User: The target is the VOC domain-containing protein from unclassified Pseudofrankia, and the binder is a nanobody.
Target sequence: MQLPKELGDIPVTFTHFCYLTRDLEHSTASLRALGVRDLERVDFGMGVYVIAELPNGAGMAGEASPGALRIELLSPTSEGNIYSDHLARYGPGLHHIGILVPDFDQYLEAFTKAGCEIVFDMQREALVAAADSVDGASKDAFLENHPTYKMCYLDCSAVGFPTIEMVSL
Starting nanobody sequence: QVQLVESGGGLVRPGGSLRLSCAASGSTLIFDFMGWYRQAPGKQRELVARITLDGYTDYADSVKGRFTISRDNAKNAVYLQMNSLKPEDTAVYYCNAGFAPPGLIDYWGQGTQVTVSS

Predicted starting complex, target first:
């Protein structure tokens, strides 16, 4: 999917792919057998995930690996959320592509004009609050230090693209 | 365990320059964002500058034109070049870095003192 051209040349930061699995432990073990290192296990209420990178051959232990592919491997832990609904309908696989944008409202308007729609199984505030269950104290401090933080999921299926998780700081 | 360690603070006269550095350890991923905050005595912590993985920058109005943020993605490090320093720039400067969604995860350094005085 190409970003809307009316936003000019301001870059979008790609942050990750989210891959859904029914069994995080098994899927994580499979990635480790391919040499993948994971950062940490994060429980955010609606699910549990691991952020990991595929090695790029030049990686050093304990240091960032430039050019590596970042994967969020996620298993839902409750029913009736956007992740468990996706698993039930489509099975394991890609759920969303994550991006960081410099101007949330501008990009939201551009994506909705292109044919994407906001997914509201939960309010945006509820998604942030669900992340709180992993690090409750950190969530409150985070919001105090990032008062303009916004995020949403965009359903872009009508235009043939995967779901987008869009975040601004 | 992710750790951010600031360096480069110190005492400088008005009009002088300092360069702050922040080195990260314990992360195998390049941070989605890195930045500098500062806190002066009796004031709230404020954003000074932030830079994204792709190089997009955001500066506080009070430092635009005087401060420049940059990052080295291969080293997962961030720098703040501070020129034309003023007494009101006196503060503890904190490195901040993290990963975006879901539920932003960020880390903070312990801070480095910058003092601008005659």
């Amino acid at each position: 999917m190409q970003l809307p051209k009316e936003l000019g040349d301001i870059p979008v930061t790609f942050t990750h792919f989210c891959y859904l699995t029914r069994d995080l432990e098994h899927s994580t073990a499979s990635l480790r057998a391919l040499g993948v290192r994971d950062l940490e296990r994060v429980d955010f209420g609606m699910g549990v995930y691991v952020i990991a990178e595929l090695p790029n051959g030049a990686g050093m232990a304990g240091e960032a690996s430039p050019g590596a592919l970042r994967i969020e491997l996620l298993s839902p832990t409750s029913e009736g959320n956007i992740y468990s609904d996706h698993l039930a309908r489509y099975g394991p696989g890609l759920h969303h592509i994550g991006i960081l944008v410099p101007d949330f409202d501008q990009y939201l308007e551009a994506f909705t004009k292109a044919g994407c729609e906001i997914v509201f199984d939960m309010q945006r505030e509820a998604l942030v609050a669900a992340a709180d269950s992993v690090d409750g104290a950190s969530k409150d401090a985070f919001l105090e230090n990032h008062p303009t933080y916004k995020m949403c999921y965009l359903d872009c299926s009508a235009v043939g693209f995967p779901t987008i998780e869009m975040v601004s700081l | 365990q992710v750790q951010l360690v600031e360096s480069g603070g110190g005492l400088v006269r008005p009009g002088g320059s300092l360069r702050l550095s922040c080195a990260a350890s314990g992360s195998t991923l390049i941070f989605d964002f890195m930045g500098w905050y500062r806190q002066a005595p009796g004031k709230q912590r404020e954003l000074v500058a932030r830079i994204t993985l792709d190089g997009y920058t955001d500066y506080a109005d009070s430092v635009k034109g005087r401060f420049t943020i940059s990052r080295d993605n291969a080293k997962n490090a961030v720098y703040l070049q501070m020129n034309s320093l003023k007494p009101e720039d006196t503060a503890v400067y904190y490195c901040n870095a993290g990963f975006a969604p879901p539920g932003l995860i960020d880390y903070w350094g312990q801070g480095t003192q910058v003092t601008v005085s005659s």
All structures and effects discussed here were computed from models and interface scores; none was measured in an experiment. First step: does the variant with asparagine in place of Asp54 lose affinity for the target?

Advisor: No, it is predicted to gain affinity. Residues are numbered sequentially along each chain. Asp54 sits in CDR2, where it only packs against the target's Thr13. Asn54 keeps that packing and adds two hydrogen bonds from its side chain, one to Thr13 and one to the backbone of the target's Val12. A likely reason is that a neutral amide suits this polar edge better than a negative charge does. Asn54 joins the working design.

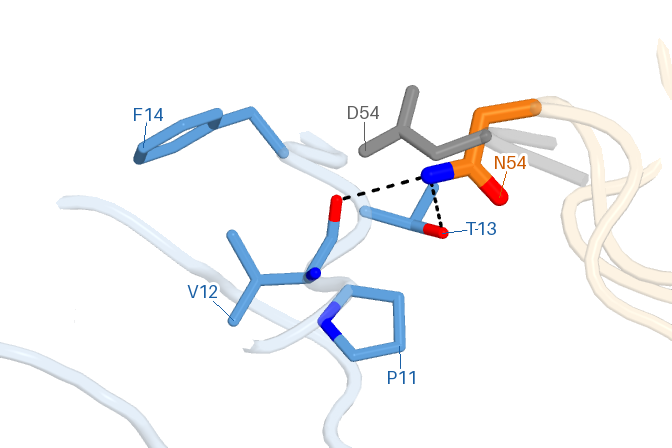
Asparagine in place of Asp54, with the old side chain in gray, the new one in orange and the target's Pro11, Val12, Thr13 and Phe14 in blue. Here and below, any dashes link polar atoms that lie close in one sampled model; the text follows the consensus of the predictions, so the two can differ.

User: Next step: would phenylalanine in place of Pro101 help or hurt the interaction with the target?

Advisor: Hurt, and by a large margin in the prediction. Pro101, in CDR3, packs against the target's Glu165 and Val167. With Phe101 the model finds no placement it can trust, so there are no new contacts to read. The much larger aromatic side chain may not fit this form of the loop, but that is only an inference. The working design keeps Pro101.

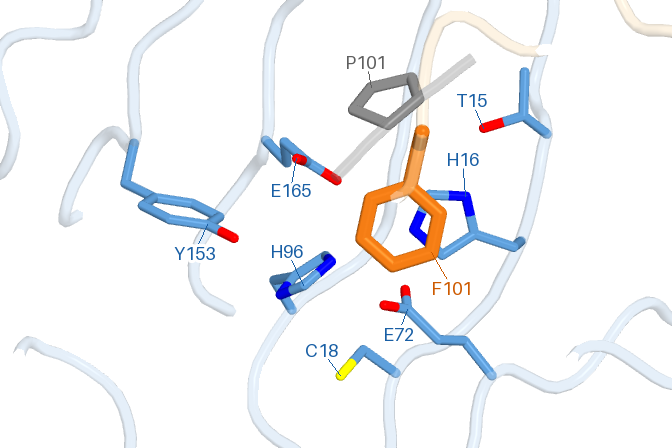
Phenylalanine in place of Pro101, laid onto the earlier design's pose, with the target's Thr15, His16, Cys18, Glu72, His96, Tyr153 and Glu165.

User: Tell me plainly whether proline in place of Gly103 helps or harms the binder's binding.

Advisor: It helps, according to the prediction. Gly103, in CDR3, has only faint contact with the target's Tyr49 and Tyr149, while Pro103 packs against the target's Ala130. Nearby, the binder's Thr52 now reaches Thr13, Ala100 reaches Thr15, and the backbone of Pro101 hydrogen-bonds to Tyr49. In exchange, Ile30 leaves Pro66 and Pro102 leaves Glu72. Proline probably gains because it offers a nonpolar surface where glycine has no side chain. Pro103 is carried forward with Asn54.

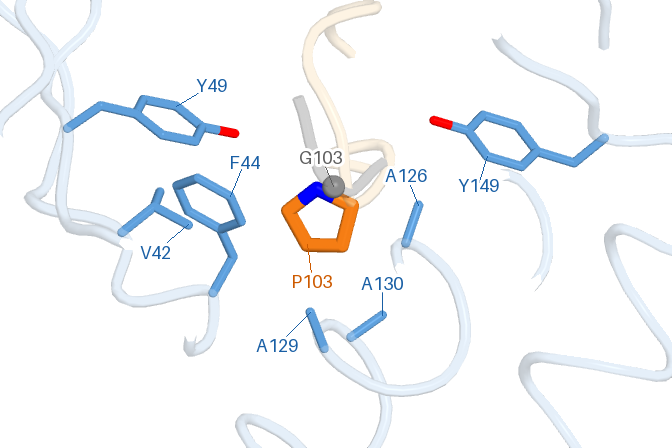
Proline in place of Gly103, with the target's Val42, Phe44, Tyr49, Ala126, Ala129, Ala130 and Tyr149.

User: Claim: the variant with isoleucine in place of Phe31 and the working design bind the target about equally. True or false?

Advisor: False; the variant is predicted to bind worse. Phe31, in CDR1, grazes the target's Arg70, and Ile31 has no lasting contact at all. Around it, Ser27 gains a hydrogen bond to Glu40 and Thr28 gains one to Asp38, but both Leu29 and Phe99 lose their packing on the target's Leu39. Losing the larger aromatic side chain may disturb these neighbors, though Phe31's own contact is too slight to explain the result. Phe31 stays.

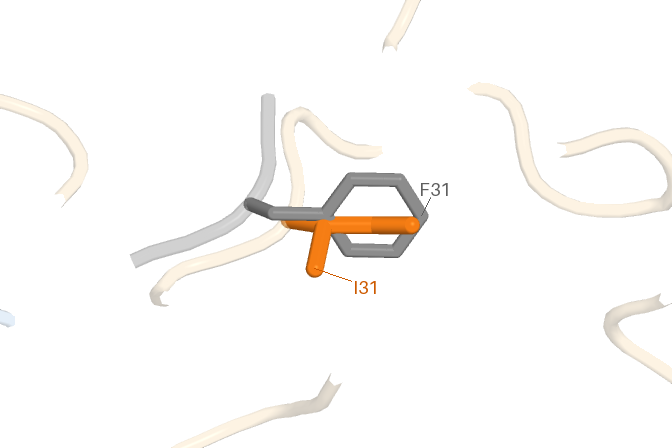
Isoleucine in place of Phe31, where no target residue is close enough to be drawn.

User: I would be grateful to learn whether a triple mutation, leucine in place of Ala100, leucine in place of Pro103 and methionine in place of Ile105, is expected to keep, gain or lose binding to the target.

Advisor: It is likely to keep it, with predicted binding about the same. All three residues are in CDR3. Ala100 packs on the target's Thr15 and Leu100; the binder's new Leu100 keeps the target's Leu100 and adds Val167 and Leu169. At 103, contact moves from Ala130 to Ile51. At 105, isoleucine's packing on Val42 and Tyr49 shrinks to a light touch on Phe142. The pose also shifts, costing Thr52 its hydrogen bond to Thr13. The added nonpolar contacts probably offset the losses. The working design is unchanged.

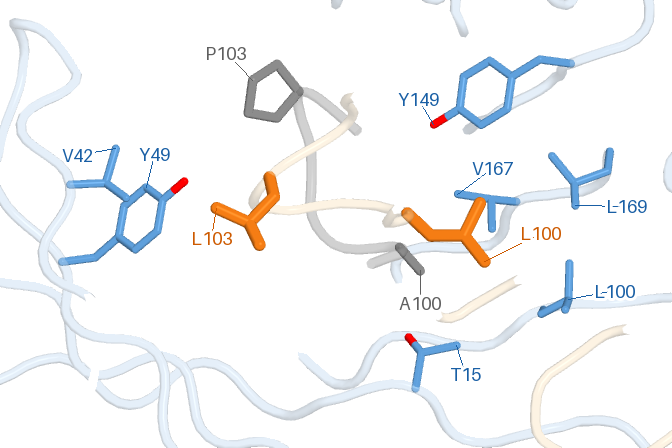
Leucine in place of Ala100 and of Pro103, with the target's Thr15, Val42, Tyr49, Leu100, Tyr149, Val167 and Leu169.

User: Does the variant with serine in place of Asp32 and phenylalanine in place of Ala100 lose affinity for the target?

Advisor: Yes, a large loss of affinity is predicted. Asp32, in CDR1, packs on the target's Thr15 and forms a salt bridge with its Arg70. Ala100 packs on Thr15 and the target's Leu100. The variant has no reliable modelled placement, so its contacts are unknown. Serine carries no charge and cannot replace the salt bridge, which may well matter, but the bulky Phe100 arrives at the same time and the two effects cannot be separated. Asp32 and Ala100 remain.

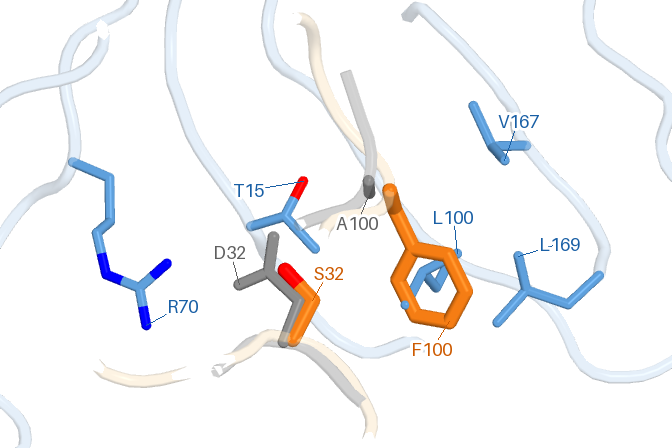
Serine in place of Asp32 and phenylalanine in place of Ala100, laid onto the earlier design's pose, with the target's Thr15, Arg70, Leu100, Val167 and Leu169.

User: Would tryptophan in place of Thr28, isoleucine in place of Pro103 and isoleucine in place of Leu104, made together, help or hurt the interaction with the target?

Advisor: Hurt; the predicted loss is large. In CDR1, Trp28 keeps Thr28's contact with the target's Arg37 and adds Asp38. In CDR3, Ile103 trades Ala130 for Leu39, Ile51 and Val134. Leu104, however, packs on His146, Tyr149 and Leu169, and Ile104 touches only Phe142. The pose shifts, and Arg50 loses Leu169 while Thr52 loses Thr13. The nonpolar contacts lost at 104 may contribute, but no single mutation can be blamed. None is kept.

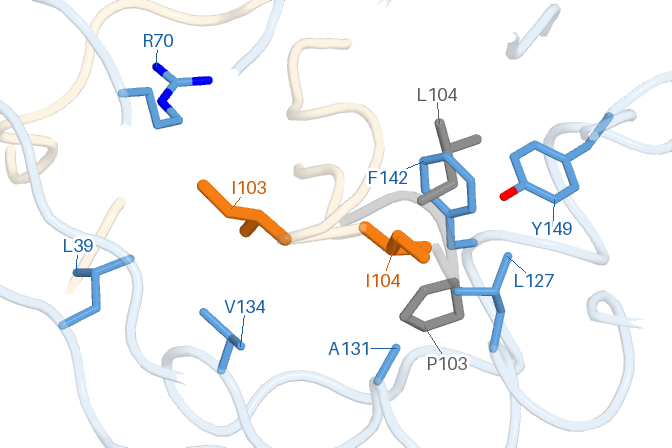
Isoleucine in place of Pro103 and of Leu104, with the old binder laid onto the new pose and the target's Leu39, Arg70, Leu127, Ala131, Val134, Phe142 and Tyr149.

User: Tell me plainly whether arginine in place of Phe99 helps or harms the binder's binding.

Advisor: Neither, really; predicted binding is about the same. Phe99, in CDR3, packs on the target's Leu39, Ile51 and Arg70. Arg99 keeps Ile51 and forms a salt bridge with the target's Glu40. Elsewhere Leu29 gives up Leu39 for Asp38 and Ala52, and Ala100 leaves Thr15. Opposite charges seem to make up for the lost aromatic packing. The working design keeps Phe99.

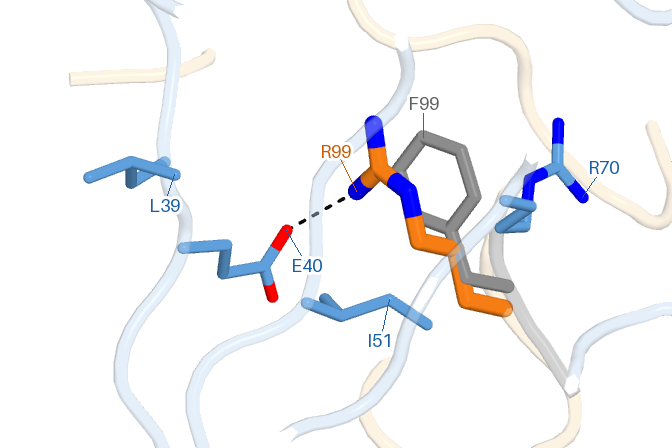
Arginine in place of Phe99, with the target's Leu39, Glu40, Ile51 and Arg70.

User: Claim: the variant with glutamine in place of Leu53, tryptophan in place of Phe99 and valine in place of Pro103 binds the target about as well as the working design. True or false?

Advisor: False; the variant is predicted to bind worse. In CDR2, Leu53 only grazes Thr13 and Arg70, and Gln53 gains a side-chain hydrogen bond to the backbone of the target's Ala68. In CDR3, Trp99 keeps only faint contact with Arg70 and Phe142, and Val103 swaps its packing on Ala130 for light touches on Tyr49, Ile51 and Lys139. The pose shifts, and Ala100 loses both Thr15 and the target's Leu100. The weaker nonpolar packing in CDR3 probably outweighs the new hydrogen bond. All three mutations are dropped.

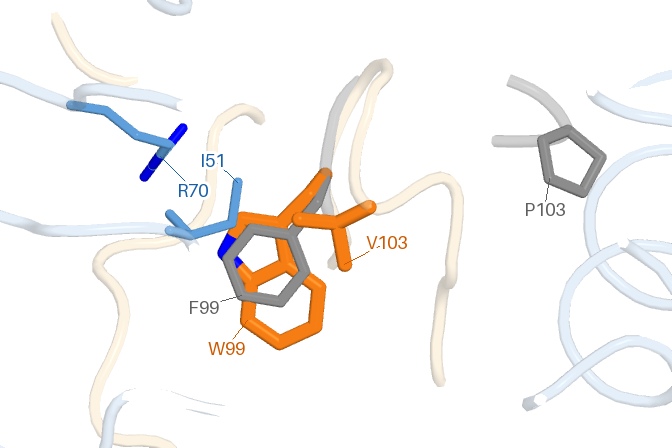
Tryptophan in place of Phe99 and valine in place of Pro103, with the old binder laid onto the new pose and the target's Ile51 and Arg70.

User: Is the variant with glutamine in place of Ile30, tryptophan in place of Asn54 and asparagine in place of Ala100 expected to keep, gain or lose binding to the target?

Advisor: It is likely to lose binding, and by a wide margin. Gln30, in CDR1, keeps the backbone hydrogen bond to the target's Arg70. Asn100 adds a hydrogen bond to Thr15 and packing on Val167. Trp54 packs on Thr13, Phe14 and Pro66 but gives up both of Asn54's hydrogen bonds. Losing that polar pairing is one possible cause, yet the contacts as a whole do not explain so large a drop. The working design stands.

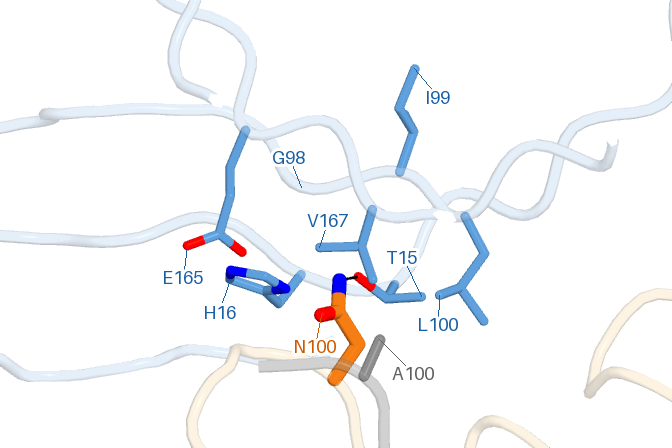
Asparagine in place of Ala100, with the target's Thr15, His16, Gly98, Ile99, Leu100, Glu165 and Val167.

User: Does the variant with phenylalanine in place of Pro103 lose affinity for the target?

Advisor: Yes, a large loss is predicted. Pro103 packs on the target's Ala130, but with Phe103 the model settles on no dependable placement, so nothing can be said about its contacts. The aromatic side chain may simply be too bulky here. Pro103 stays.

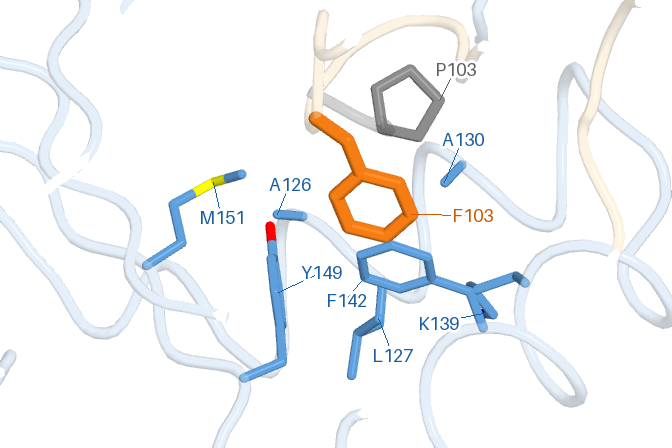
Phenylalanine in place of Pro103, with the target's Ala126, Leu127, Ala130, Lys139, Phe142, Tyr149 and Met151.

User: Would alanine in place of Tyr56 together with valine in place of Tyr107 help or hurt the interaction with the target?

Advisor: Hurt, with a large predicted loss. Tyr56, in CDR2, packs on the target's Pro102, while Ala56 only brushes Ile10 and Pro11. Tyr107, at the end of CDR3, lightly touches Glu40, and Val107 touches nothing steadily. The lost aromatic surface at 56 is the clearer change at the interface, though the pair was not tested apart. Both tyrosines remain.

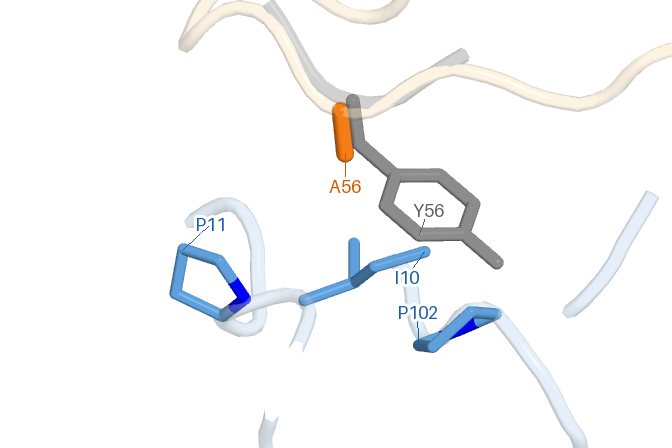
Alanine in place of Tyr56, with the target's Ile10, Pro11 and Pro102.

User: Tell me plainly whether leucine in place of Ala100 plus leucine in place of Pro101 helps or harms the binder's binding.

Advisor: It harms it, the prediction says. The binder's Leu100 gains Val167 and Leu169 on the target but leaves Thr15. Leu101 packs on His16, Tyr49 and Ile51 just as Pro101 does, but the backbone hydrogen bond to Tyr49 is gone. Asp32 also loses its packing on Thr15. Extra nonpolar contact may not repay the lost polar one, although the two mutations cannot be told apart. Ala100 and Pro101 are retained.

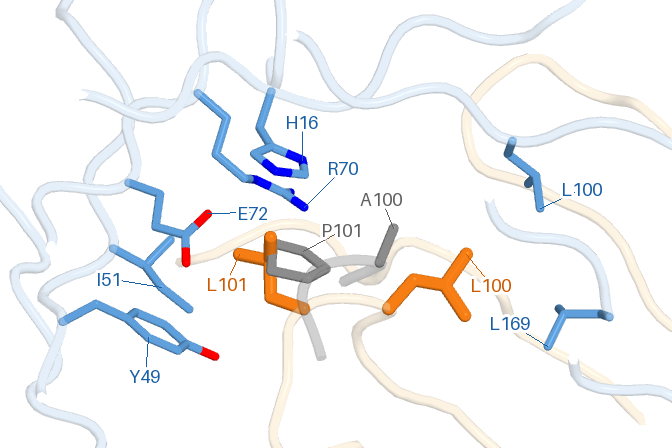
Leucine in place of Ala100 and of Pro101, with the target's His16, Tyr49, Ile51, Arg70, Glu72, Leu100 and Leu169.

User: Claim: the variant with arginine in place of Ile30, phenylalanine in place of Pro101 and glutamate in place of Asp106 binds the target about as well as the working design. True or false?

Advisor: False; the variant is predicted to bind better. Arg30 keeps the backbone hydrogen bond to the target's Arg70 and adds packing on Pro66. Phe101 keeps His16, Tyr49 and Ile51 and adds Arg70, though it loses the backbone hydrogen bond to Tyr49. Glu106 keeps Asp106's hydrogen bond to His146 and also packs on His146 and Phe142. The larger side chains probably help by covering more of the target, but the credit is shared. Phe101 failed in the model earlier, when residue 103 was still glycine, so its effect appears to depend on its surroundings. All three mutations enter the working design.

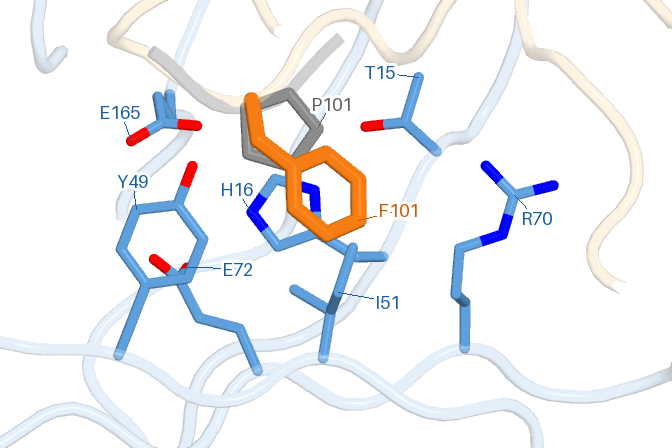
Phenylalanine in place of Pro101, with the target's Thr15, His16, Tyr49, Ile51, Arg70, Glu72 and Glu165.

User: Is the variant with phenylalanine in place of Leu29 and leucine in place of Ile105 likely to keep, gain or lose binding to the target?

Advisor: Likely to gain binding. Leu29, in CDR1, packs on the target's Ala52 and Glu53; Phe29 keeps Glu53 and spreads over Arg37, Asp38 and Leu39. Leu105 keeps Val42 but loses Tyr49. Phe99 also regains Leu39, and Pro103 picks up Phe142. The larger aromatic side chain at 29 is a plausible source of the gain, though the mutations came as a pair. Both are carried forward.

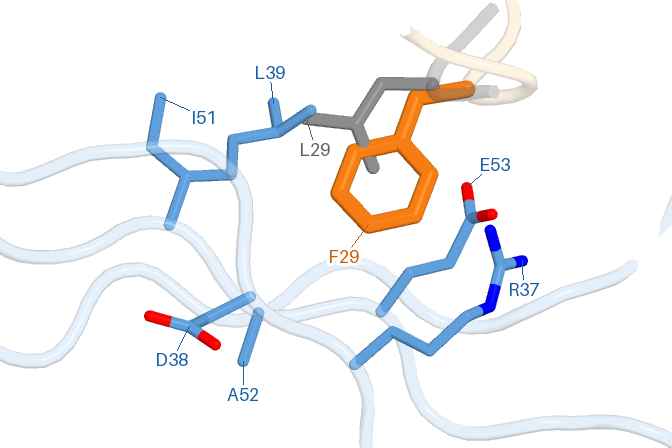
Phenylalanine in place of Leu29, with the target's Arg37, Asp38, Leu39, Ile51, Ala52 and Glu53.

User: Does the variant with methionine in place of Pro103 lose affinity for the target?

Advisor: No, affinity is predicted to be preserved. Pro103 now packs on the target's Leu127 and Phe142, with a backbone hydrogen bond to Tyr149. Met103 keeps all of this and adds Val128. Meanwhile Thr28 loses its hydrogen bond to Arg37, Phe99 loses Leu39 and Phe101 loses Arg70. The small nonpolar gain seems to be cancelled by those losses. Pro103 stays in the working design.

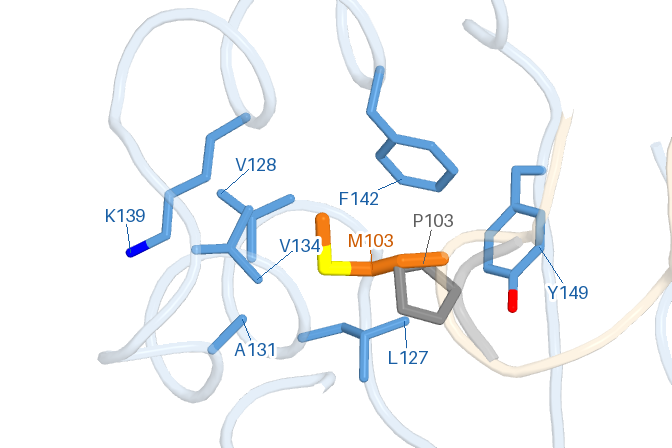
Methionine in place of Pro103, with the target's Leu127, Val128, Ala131, Val134, Lys139, Phe142 and Tyr149.

User: Would tyrosine in place of Arg30, lysine in place of Arg50 and glycine in place of Thr52 help or hurt the interaction with the target?

Advisor: Hurt, by the prediction. Tyr30 packs on the target's Pro66 but loses the backbone hydrogen bond to Arg70. In CDR2, Lys50 exchanges Arg50's packing on Leu169 for a hydrogen bond to His146. Thr52 hydrogen-bonds to Thr13, whereas Gly52 only grazes Leu169. The pose shifts, and Asp32 loses Thr15. Glycine has no side chain to replace threonine's polar contact, which may be part of the cause. All three original residues stay.

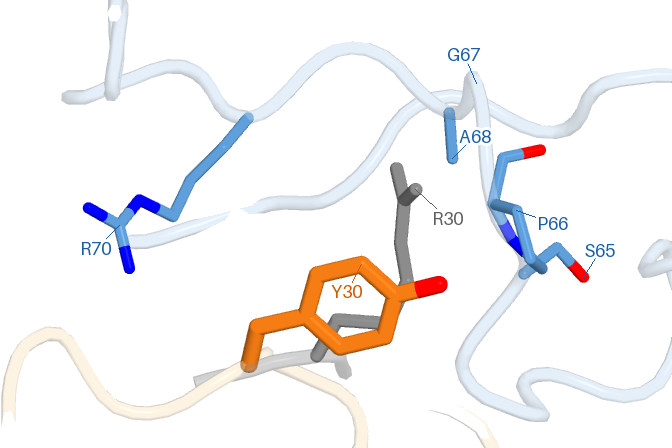
Tyrosine in place of Arg30, with the target's Ser65, Pro66, Gly67, Ala68 and Arg70.

User: Tell me plainly whether proline in place of Leu53, serine in place of Tyr56 and glutamate in place of Tyr107 together help or harm the binder's binding.

Advisor: They harm it, with a large predicted loss. Pro53 packs on the target's Thr13, which Leu53 only grazes. But Tyr56 packs on Pro11 and Pro102, and Ser56 barely meets Pro11. Glu107 loses Tyr107's light touch on Glu40. Asn54 also loses its packing on Thr13, and Phe101 loses Tyr49. Small, polar serine probably cannot replace tyrosine's aromatic surface, but the mutations were not separated. None is adopted.

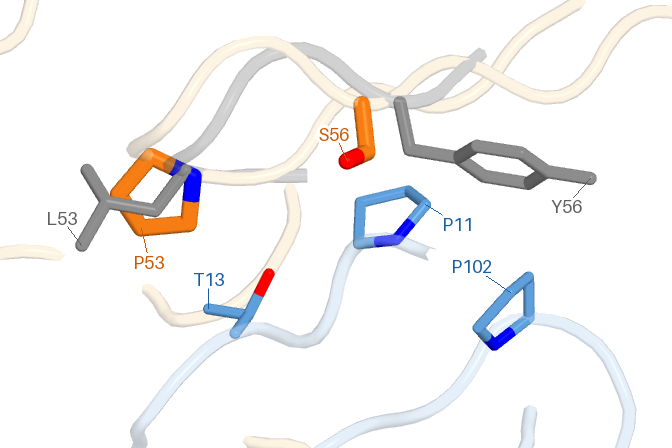
Serine in place of Tyr56 and proline in place of Leu53, with the target's Pro11, Thr13 and Pro102.

User: Which design is best overall, and what does it carry?

Advisor: The best is the working design formed when Phe29 and Leu105 came in. It also carries Arg30, Asn54, Phe101, Pro103 and Glu106, and it is predicted to bind far better than the starting nanobody.
Final nanobody sequence: QVQLVESGGGLVRPGGSLRLSCAASGSTFRFDFMGWYRQAPGKQRELVARITLNGYTDYADSVKGRFTISRDNAKNAVYLQMNSLKPEDTAVYYCNAGFAFPPLLEYWGQGTQVTVSS

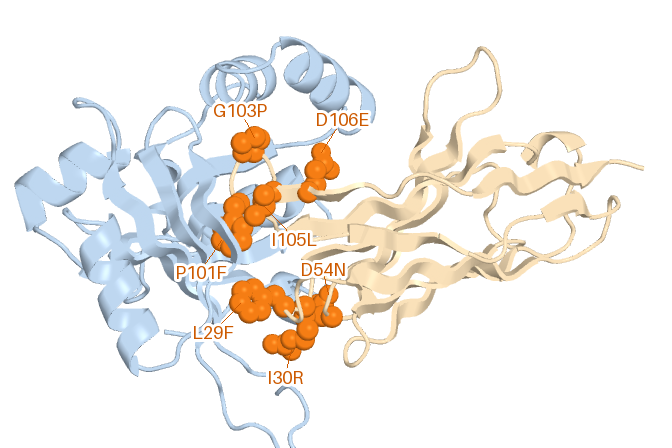
The whole final complex, with the target in pale blue, the binder in pale orange and the side chains that differ from the start as orange spheres.

User: So what does this target want from a binder?

Advisor: The predictions favor a broad nonpolar surface with a few well-placed polar contacts. In CDR1, they favor a large aromatic at 29, over the target's Arg37 to Leu39, and an acid at 32, paired with Arg70. Phe31 is worth keeping even though its contacts do not show why.

In CDR2, the clearest lesson is Asn54, which improved the prediction on its own by bonding to Val12 and Thr13. Thr52 adds another polar contact with Thr13, and Tyr56 lays an aromatic side chain on Pro11 and Pro102. Both variants that shrank Tyr56 fell far behind, though Tyr107 changed with it each time.

In CDR3, position 99 accepts either phenylalanine or arginine, since the target offers both nonpolar residues and Glu40. Phe101 is favored only in the later setting, and Glu106 suits His146. At 103, proline improves on glycine and methionine does equally well, but phenylalanine should be avoided. Leu104 and Leu105 supply nonpolar contact, the first with Phe142, His146, Tyr149 and Leu169, the second with Val42. Ala100 is best left small: none of its replacements came out ahead, though all were tested alongside other mutations.